User: An exposed phenylalanine sits on a strand of ribosome-binding factor A from the Parcubacteria group, beside a helix and an acidic loop. That patch is the site for a nanobody.

The target sequence is: MQFQRILRVNELLRKELSRIVLESVELPESVFVTIAQAVSSPDLQHAKIYVTIIPEERSQQALAVLSKNIFEIQQKLNKRLVMRPIPKIEFVMI

The starting nanobody is: QVQLVESGGRLVQTGGSLRLSCAASGDVSSIKFVGWFRQAPGKEREFVAAIIRSDGTTYYADSVAGRFTISRDNAKNTVALQMNSLKPEDTAIYYCAAVLRRLKSNVFAYWGQGTQVTVSS

Co-folded model of the target and the binder:
């Protein structure tokens, strides 16, 4: 049951963070972001958010923008989710 | 909102060809980009190809460049993925995904349910 909860949380993070980034994070028109996977720790305190960025030559720039905005992104995530704890997120290149 | 439905996945032989289709419904005028992604068992979802709805500009992953072609039919609100020279490593669930034009960044946030492609040796 706890493993199934972690999988449901990971999918929820992927979906909600996709919407938050789409709505709130300014990125160049030529840059495409996909949140490919979320991986939460067993205690749900932390999550790595694996992203794919296209084109590859812009990937470090886009990752830097996501990471620069991480406090605001985290606050929006916290407002959208009713669960507790809410994992502290970190964006990571796939 | 936007709904995406994939079709066309099936079993094919190595070296064969297959055409996938993605039908969009709902607020289709808001779609800016349509893309194809794939996920093999135990692996992360990976980018395959994308097309800009308005001008037809295409993007391809290196692993499929020259073998796969993405195309659009705006009148029918469909996007196709023509897959040629298929290899066993192309076996995956293929997902259609969309980016909407009224938002701050290009994020593939709307997804279909997927269609299975299996390439046998």
């Amino acid at each position: 049951m706890q493993f199934q909860r972690i999988l449901r949380v990971n999918e929820l993070l992927r979906k909600e963070l996709s919407r938050i980034v789409l709505e709130s994070v300014e990125l160049p028109e030529s840059v495409f972001v996909t949140i490919a996977q979320a991986v939460s720790s067993p205690d749900l305190q932390h999550a790595k958010i694996y992203v794919t960025i296209i084109p590859e030559e812009r990937s470090q720039q886009a990752l830097a923008v996501l990471s620069k905005n991480i406090f605001e992104i985290q606050q929006k995530l916290n407002k959208r989710l009713v669960m507790r704890p809410i994992p502290k997120i970190e964006f990571v290149m796939i | 909102q936007v709904q995406l439905v994939e079709s066309g996945g099936r079993l094919v032989q190595t070296g064969g060809s297959l055409r996938l289709s993605c039908a969009a419904s709902g607020d289709v005028s808001s779609i800016k980009f349509v893309g194809w992604f794939r996920q093999a068992p135990g692996k992360e979802r990976e980018f395959v190809a994308a097309i800009i709805r308005s001008d037809g500009t295409t993007y391809y992953a290196d692993s499929v460049a020259g073998r796969f072609t993405i195309s659009r039919d705006n009148a029918k609100n469909t996007v196709a993925l023509q897959m040629n020279s298929l290899k066993p490593e192309d076996t995956a669930i293929y997902y259609c995904a969309a980016v909407l034009r009224r938002l701050k960044s290009n994020v593939f946030a709307y997804w279909g349910q997927g269609t299975q492609v299996t390439v046998s040796s």

How do they meet?

Reply: The nanobody's CDR3 runs along the helix, the loop and the strand bearing target F32, while framework residues touch the sheet. Numbering is sequential along each chain, with no antibody scheme. All structures and binding effects here are computed predictions, not laboratory measurements. Each step is compared with the incumbent, the best design so far.

User: The first step is F108Y in CDR3, where F108 makes a backbone hydrogen bond with target V33. What happens?

Reply: Predicted binding is reduced, and no reliable pose emerges. The added hydroxyl may fit poorly against the strand.

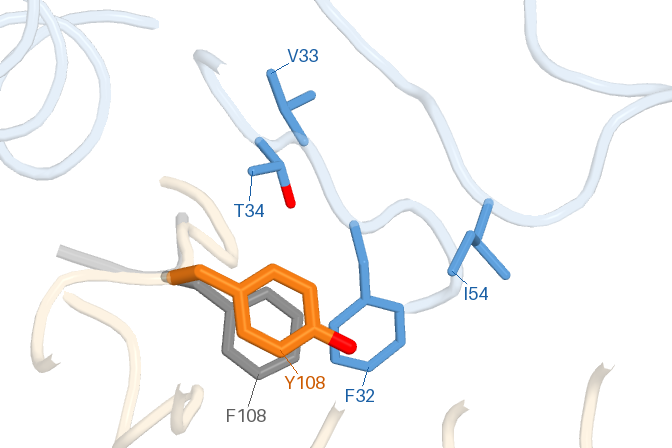
F108Y near target F32, V33 and T34, with the old side chain gray, the new one orange and target residues blue. Dashes in these pictures mark polar contacts in a single prediction; only those that persist from model to model count as bonds in the text.

User: What about V99R+S105F in CDR3? V99 has no stable contact, while S105 hydrogen-bonds to the backbone of target V21 and V25 and rests against L27.

Reply: The predicted effect is negative, with the placement uncertain. A phenyl ring cannot make serine's side-chain hydrogen bonds, though either mutation could be responsible.

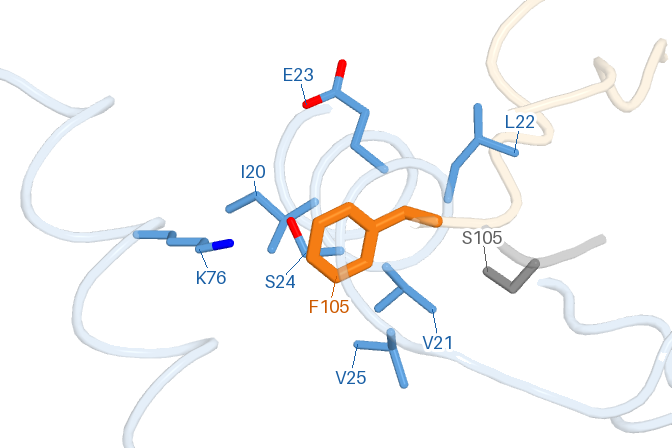
S105F laid onto the earlier pose, near target V21, L22 and V25.

User: And V99F+A109S? In CDR3, A109 only grazes target S18, R19 and L22, and V99 has no lasting partner.

Reply: The pair is predicted to diminish binding. Without a dependable pose, the cause stays open.

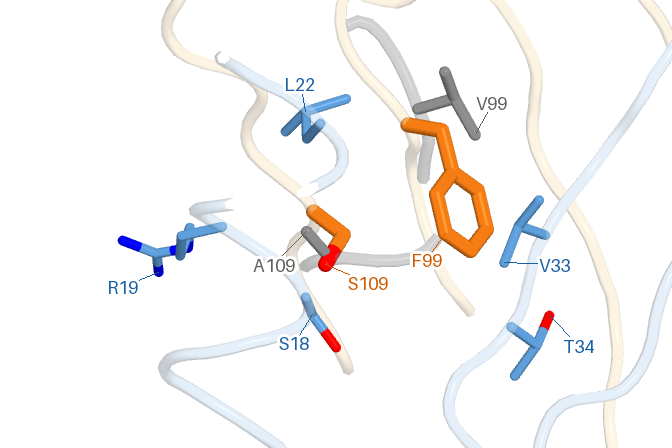
V99F+A109S laid onto the earlier pose, near target S18, R19, L22 and V33.

User: CDR3's L103 lies against target L22 and E23. What does L103Q do?

Reply: Predicted binding is improved, making this the incumbent. Q103 only brushes L22, while binder K104 gains contact with target V25. A polar side chain may suit this exposed spot better.

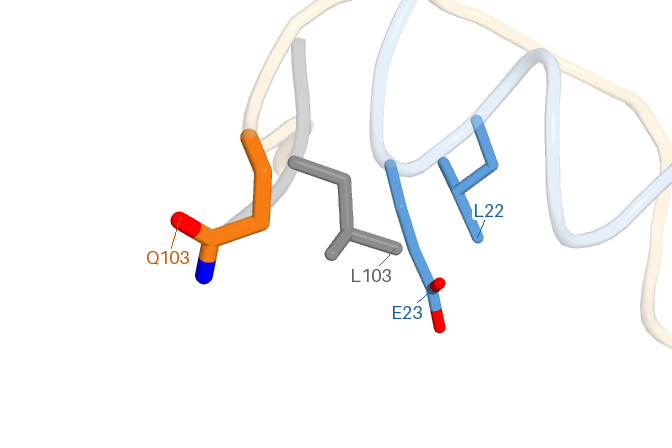
L103Q beside target L22 and E23.

User: What of S105L, replacing the serine bonded to the backbone of target V21 and V25?

Reply: It is predicted to be severely damaging, and the complex has no trustworthy pose. Leucine lacks the hydroxyl and probably crowds the turn at the helix's end.

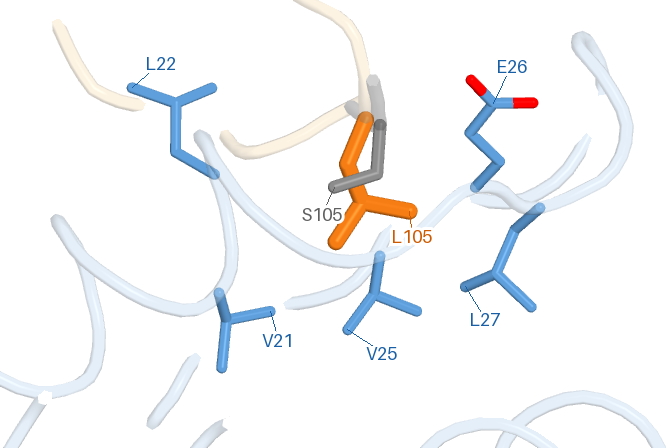
S105L among target V21, V25 and L27.

User: Next is F33Y+K104N. CDR1's F33 touches target F32. K104 pairs its backbone with target L22 and L27 and lies along E23, S24 and V25.

Reply: Predicted binding is sharply reduced. No convincing pose remains to show which mutation matters.

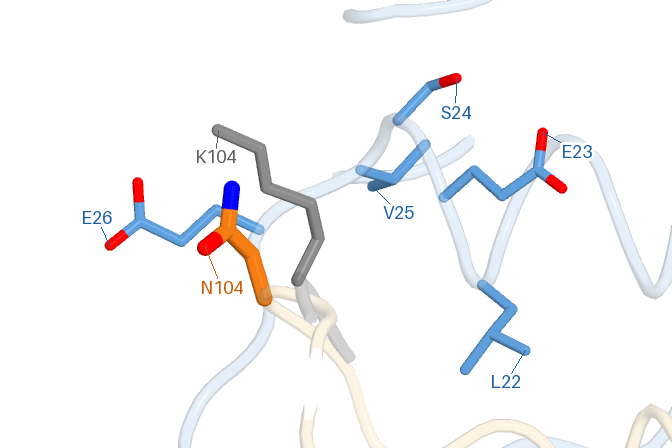
K104N near target L22 through E26.

User: How does I52K+A109L fare? CDR2's I52 has no stable contact, and A109 skims target R19 and L22.

Reply: The predicted effect is positive, and both are carried forward. K52 forms a salt bridge with target E29, and L109 covers S18, R19 and L22. Binder F108 now reaches target F32, although framework contacts with T34 and Q37 go, along with a like-charge approach to R14. Charge pairing and fuller helix coverage could both contribute.

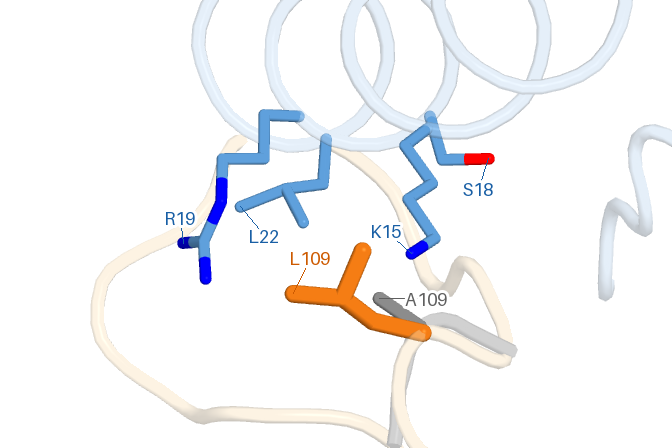
A109L against target S18, R19 and L22.

User: Then K52R+N106T? K52 has that salt bridge. CDR3's N106 hydrogen-bonds to the backbone of target E29 and V33 and touches F32.

Reply: This is predicted to diminish binding greatly. Yet R52 and T106 keep all those interactions, so the contacts do not explain it.

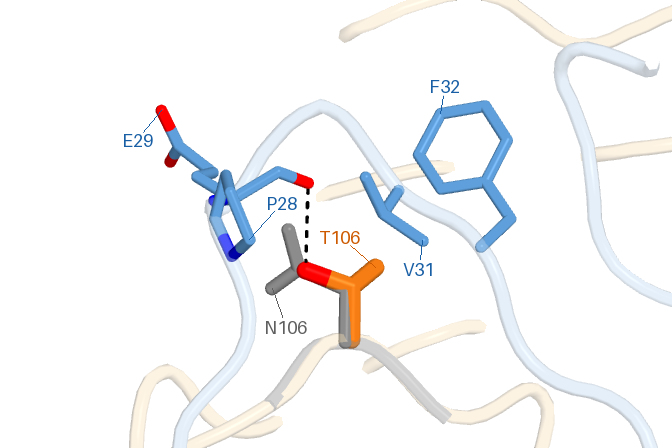
N106T near target E29, V31 and F32.

User: In CDR1, K32 forms a salt bridge with target E29, and F33 touches target E29 and F32. What about K32H+F33A?

Reply: The pair is predicted to be advantageous and joins the incumbent. H32 hydrogen-bonds to E29, and A33 still meets target F32. Binder R102 gains a bond to the backbone of target L27, and binder F37 regains T34, though binder D62 nears the like-charged E56. Smaller CDR1 residues may let the neighbouring loops settle closer.

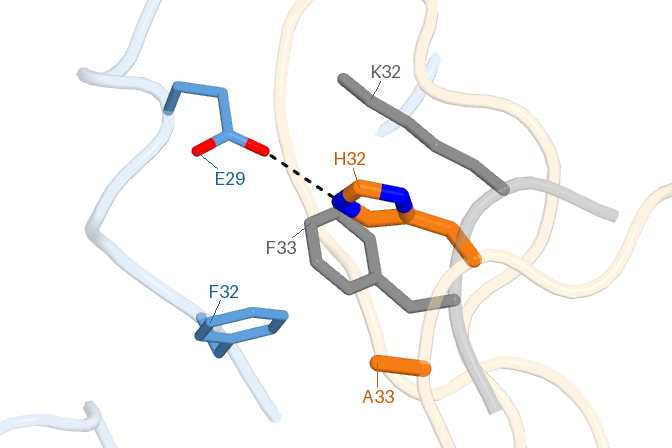
K32H+F33A beside target E29 and F32.

User: And R102L+S105E? CDR3's R102 has a salt bridge to target E26, bonds to the L27 backbone and touches E29. S105 bonds to the backbone of target V21, L22 and V25.

Reply: The predicted effect is strongly negative, with no credible pose. The pair removes a positive charge and adds a negative one beside an acidic loop, which plausibly repels it.

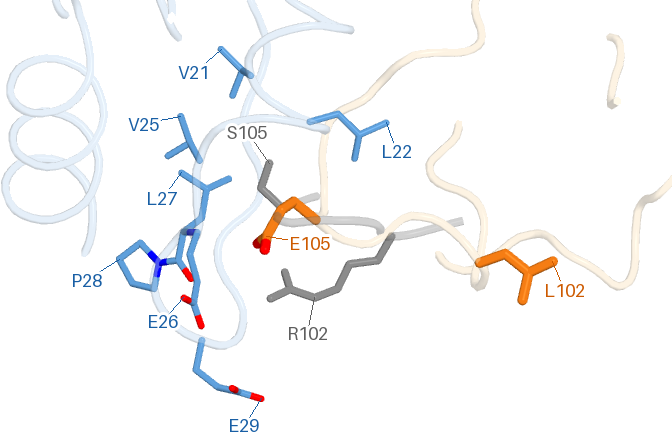
R102L+S105E near target V21, V25, E26 and E29.

User: What about K104D+F108Y? K104 runs along target L22 to L27, and F108 touches target F32 and bonds to V33.

Reply: Predicted binding is heavily reduced, and the pose is unresolved. Aspartate would sit near target E23 and E26, but F108Y is already unfavorable alone, so the loss cannot be assigned.

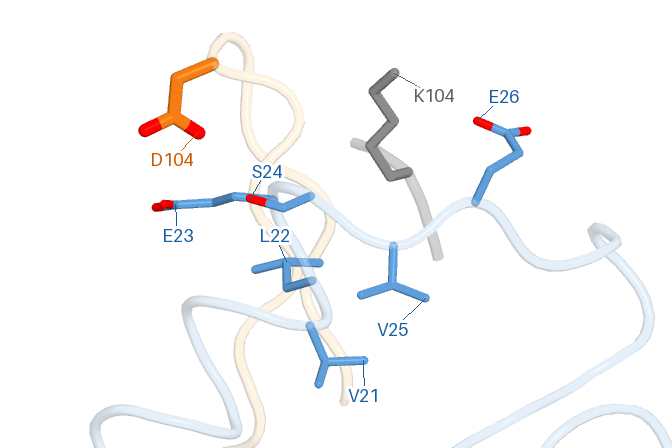
K104D laid onto the earlier pose, near target E23 and E26.

User: Suppose the same lysine, with its backbone bonds to target L22 and L27, undergoes K104L.

Reply: Predicted binding is essentially unchanged, so the incumbent stays. L104 keeps both bonds and the packing on target E23 to V25, but loses E26. A positive charge here appears dispensable.

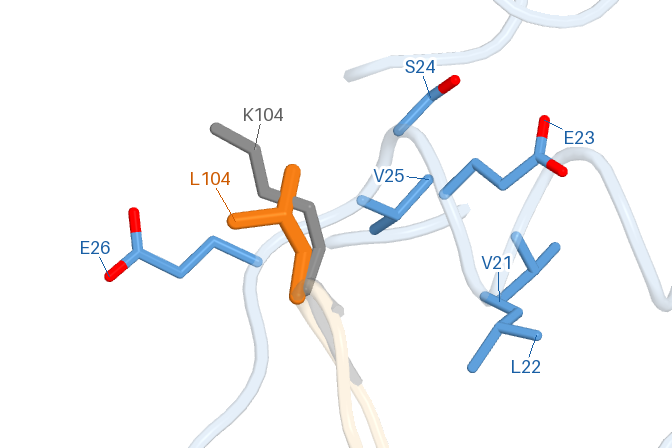
K104L along target L22 through E26.

User: What of S105T+L109V? S105 is bonded into the target's turn, and L109 rests on target S18 and R19.

Reply: The combination is predicted to be damaging. T105 keeps the bond to target V25 but loses those to V21 and L22, and V109 makes only glancing contact with the helix. Binder R102 also loses its L27 bond. Either substitution might loosen CDR3.

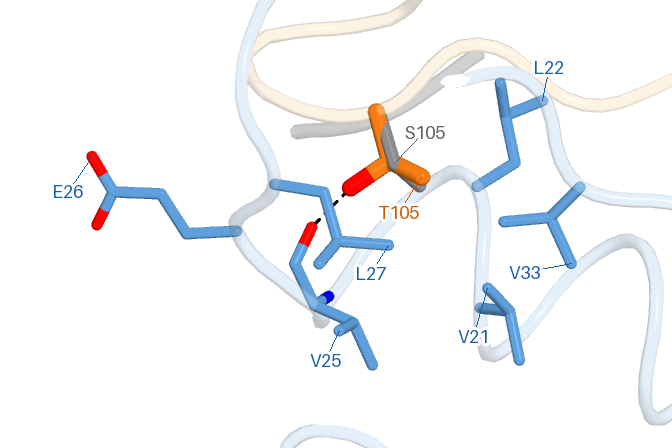
S105T among target V21, V25 and L27.

User: And S105T+L109F, at the same two positions?

Reply: This is predicted to be tolerated, with no clear gain, and is not kept. T105 touches target V21 and L27 without serine's hydrogen bonds, while F109 covers S18 and R19. Since only position 109 differs from the previous step, a larger side chain there seems preferable to valine.

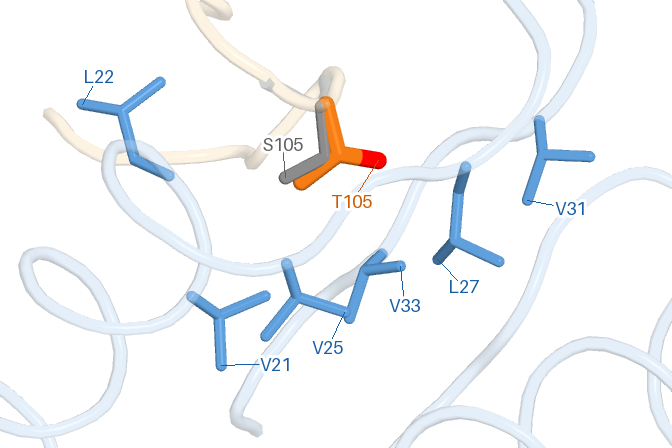
S105T near target V21, L22, V25 and L27.

User: Now K104R+N106F. K104 touches target E23 to E26. N106 bonds to the backbone of target E29, V31 and V33 and touches F32.

Reply: Together they are predicted to boost binding, giving a new incumbent. R104 keeps its backbone bonds and adds a salt bridge to target E26. F106 lies against E29 and F32, retaining only the V33 bond. Binder H32 and K52 lose their polar links to E29. The new charge pair and aromatic packing may outweigh those losses, but their shares are unknown.

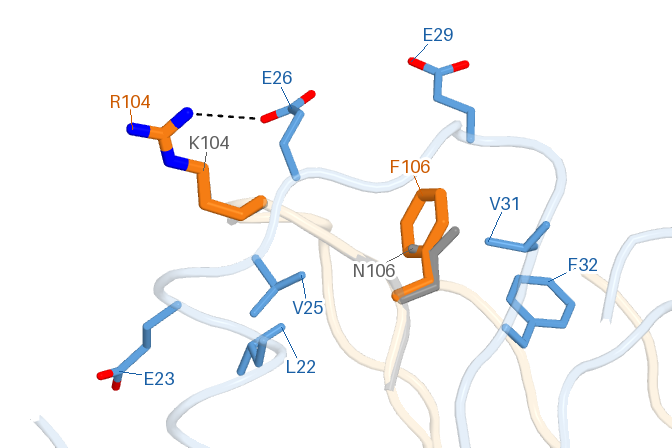
K104R+N106F near target E26, E29 and F32.

User: R102 engages target E26, L27 and E29. What does R102F do?

Reply: Predicted binding is greatly reduced. F102 finds no stable partner, and although binder K52 regains its bridge to E29, that evidently falls short. Arginine's charge and hydrogen bonding probably secure the acidic loop.

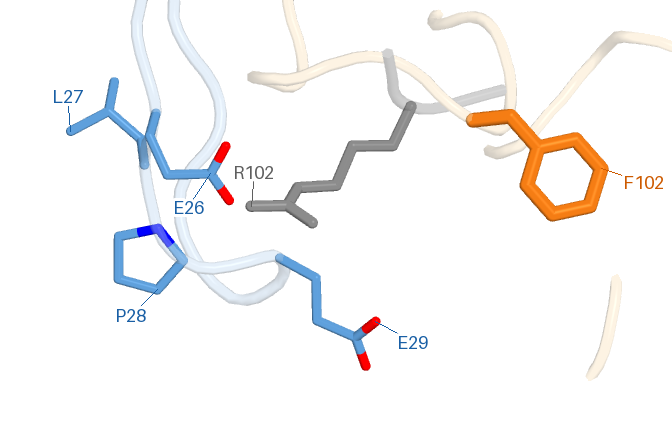
R102F near target E26 through E29.

User: And R104E, replacing the other arginine paired with target E26?

Reply: The predicted effect is very negative, leaving no reliable pose. Since neutral leucine is tolerated here earlier, repulsion from target E23 and E26 is a likelier cause than the lost salt bridge alone.

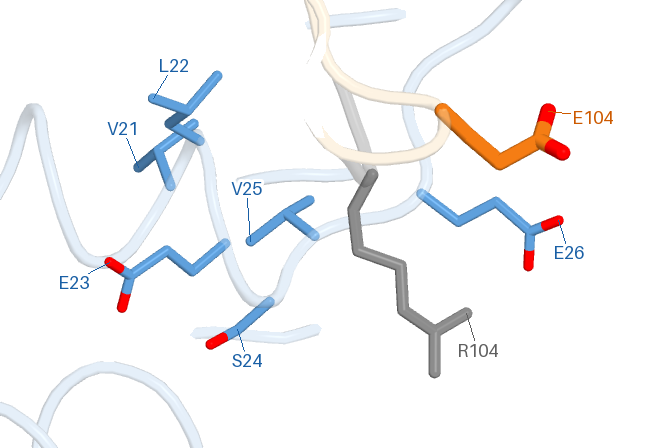
R104E beside target E23 and E26.

User: What about S105L on this incumbent, where serine still bonds to target V21, L22 and V25?

Reply: Again it is predicted to diminish binding steeply, with no settled pose. The mutations adopted since apparently make no room for leucine.

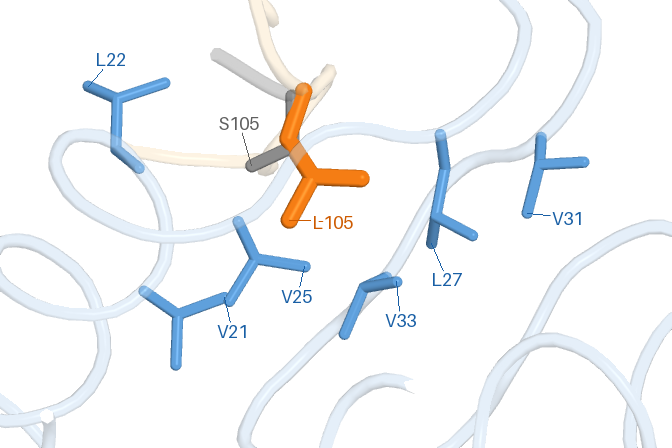
S105L near target V21, L22, V25 and L27.

User: How about R102A+S105T? R102 holds target E26, L27 and E29, and S105 sits in the turn by V21 and V25.

Reply: The pair is predicted to be highly damaging. A102 has no lasting contact, T105 bonds to the backbone of target V25, E26 and L27, and binder R104 loses its L22 bond. Losing arginine is the likelier cause, given R102F, though threonine may contribute.

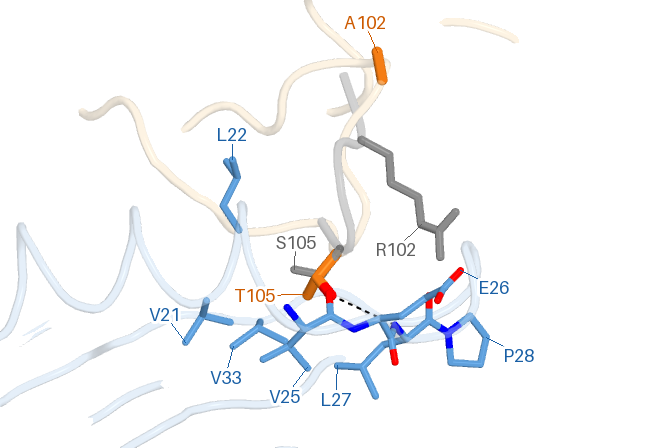
R102A+S105T near target V21 and V25 through P28.

User: Which design comes out best overall?

Reply: The one carrying K32H+F33A+I52K+L103Q+K104R+N106F+A109L. Its predicted binding is much improved over the start, with a confidently modelled interface.

Its sequence is: QVQLVESGGRLVQTGGSLRLSCAASGDVSSIHAVGWFRQAPGKEREFVAAIKRSDGTTYYADSVAGRFTISRDNAKNTVALQMNSLKPEDTAIYYCAAVLRRQRSFVFLYWGQGTQVTVSS

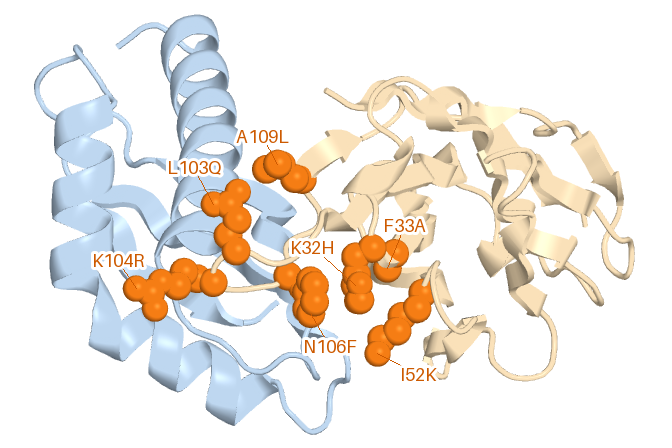
The final complex, with the target pale blue, the binder pale orange and the side chains that differ from the start as orange spheres.

User: So what does this target want from a binder?

Reply: The predictions favor a CDR3 whose backbone pairs with the target's, through 104 and 105 at the helix end and loop, and through 106 and 108 at V33. The acidic loop suits arginine at binder 102 and arginine, lysine or leucine at 104. Position 105 favors small, hydrogen-bonding serine, with threonine tolerated in only one combination.

Target F32 is surrounded by binder F106, F108, V99, H32, A33, K52 and Y59, though several of these arrive in pairs and lack individual credit. Along the helix, the predictions favor glutamine over leucine at 103 and a sizeable hydrophobic residue at 109, beside the unvaried V107.

They argue against acidic residues facing target E23 and E26, bulky side chains at 105, tyrosine at 108 and giving up R102.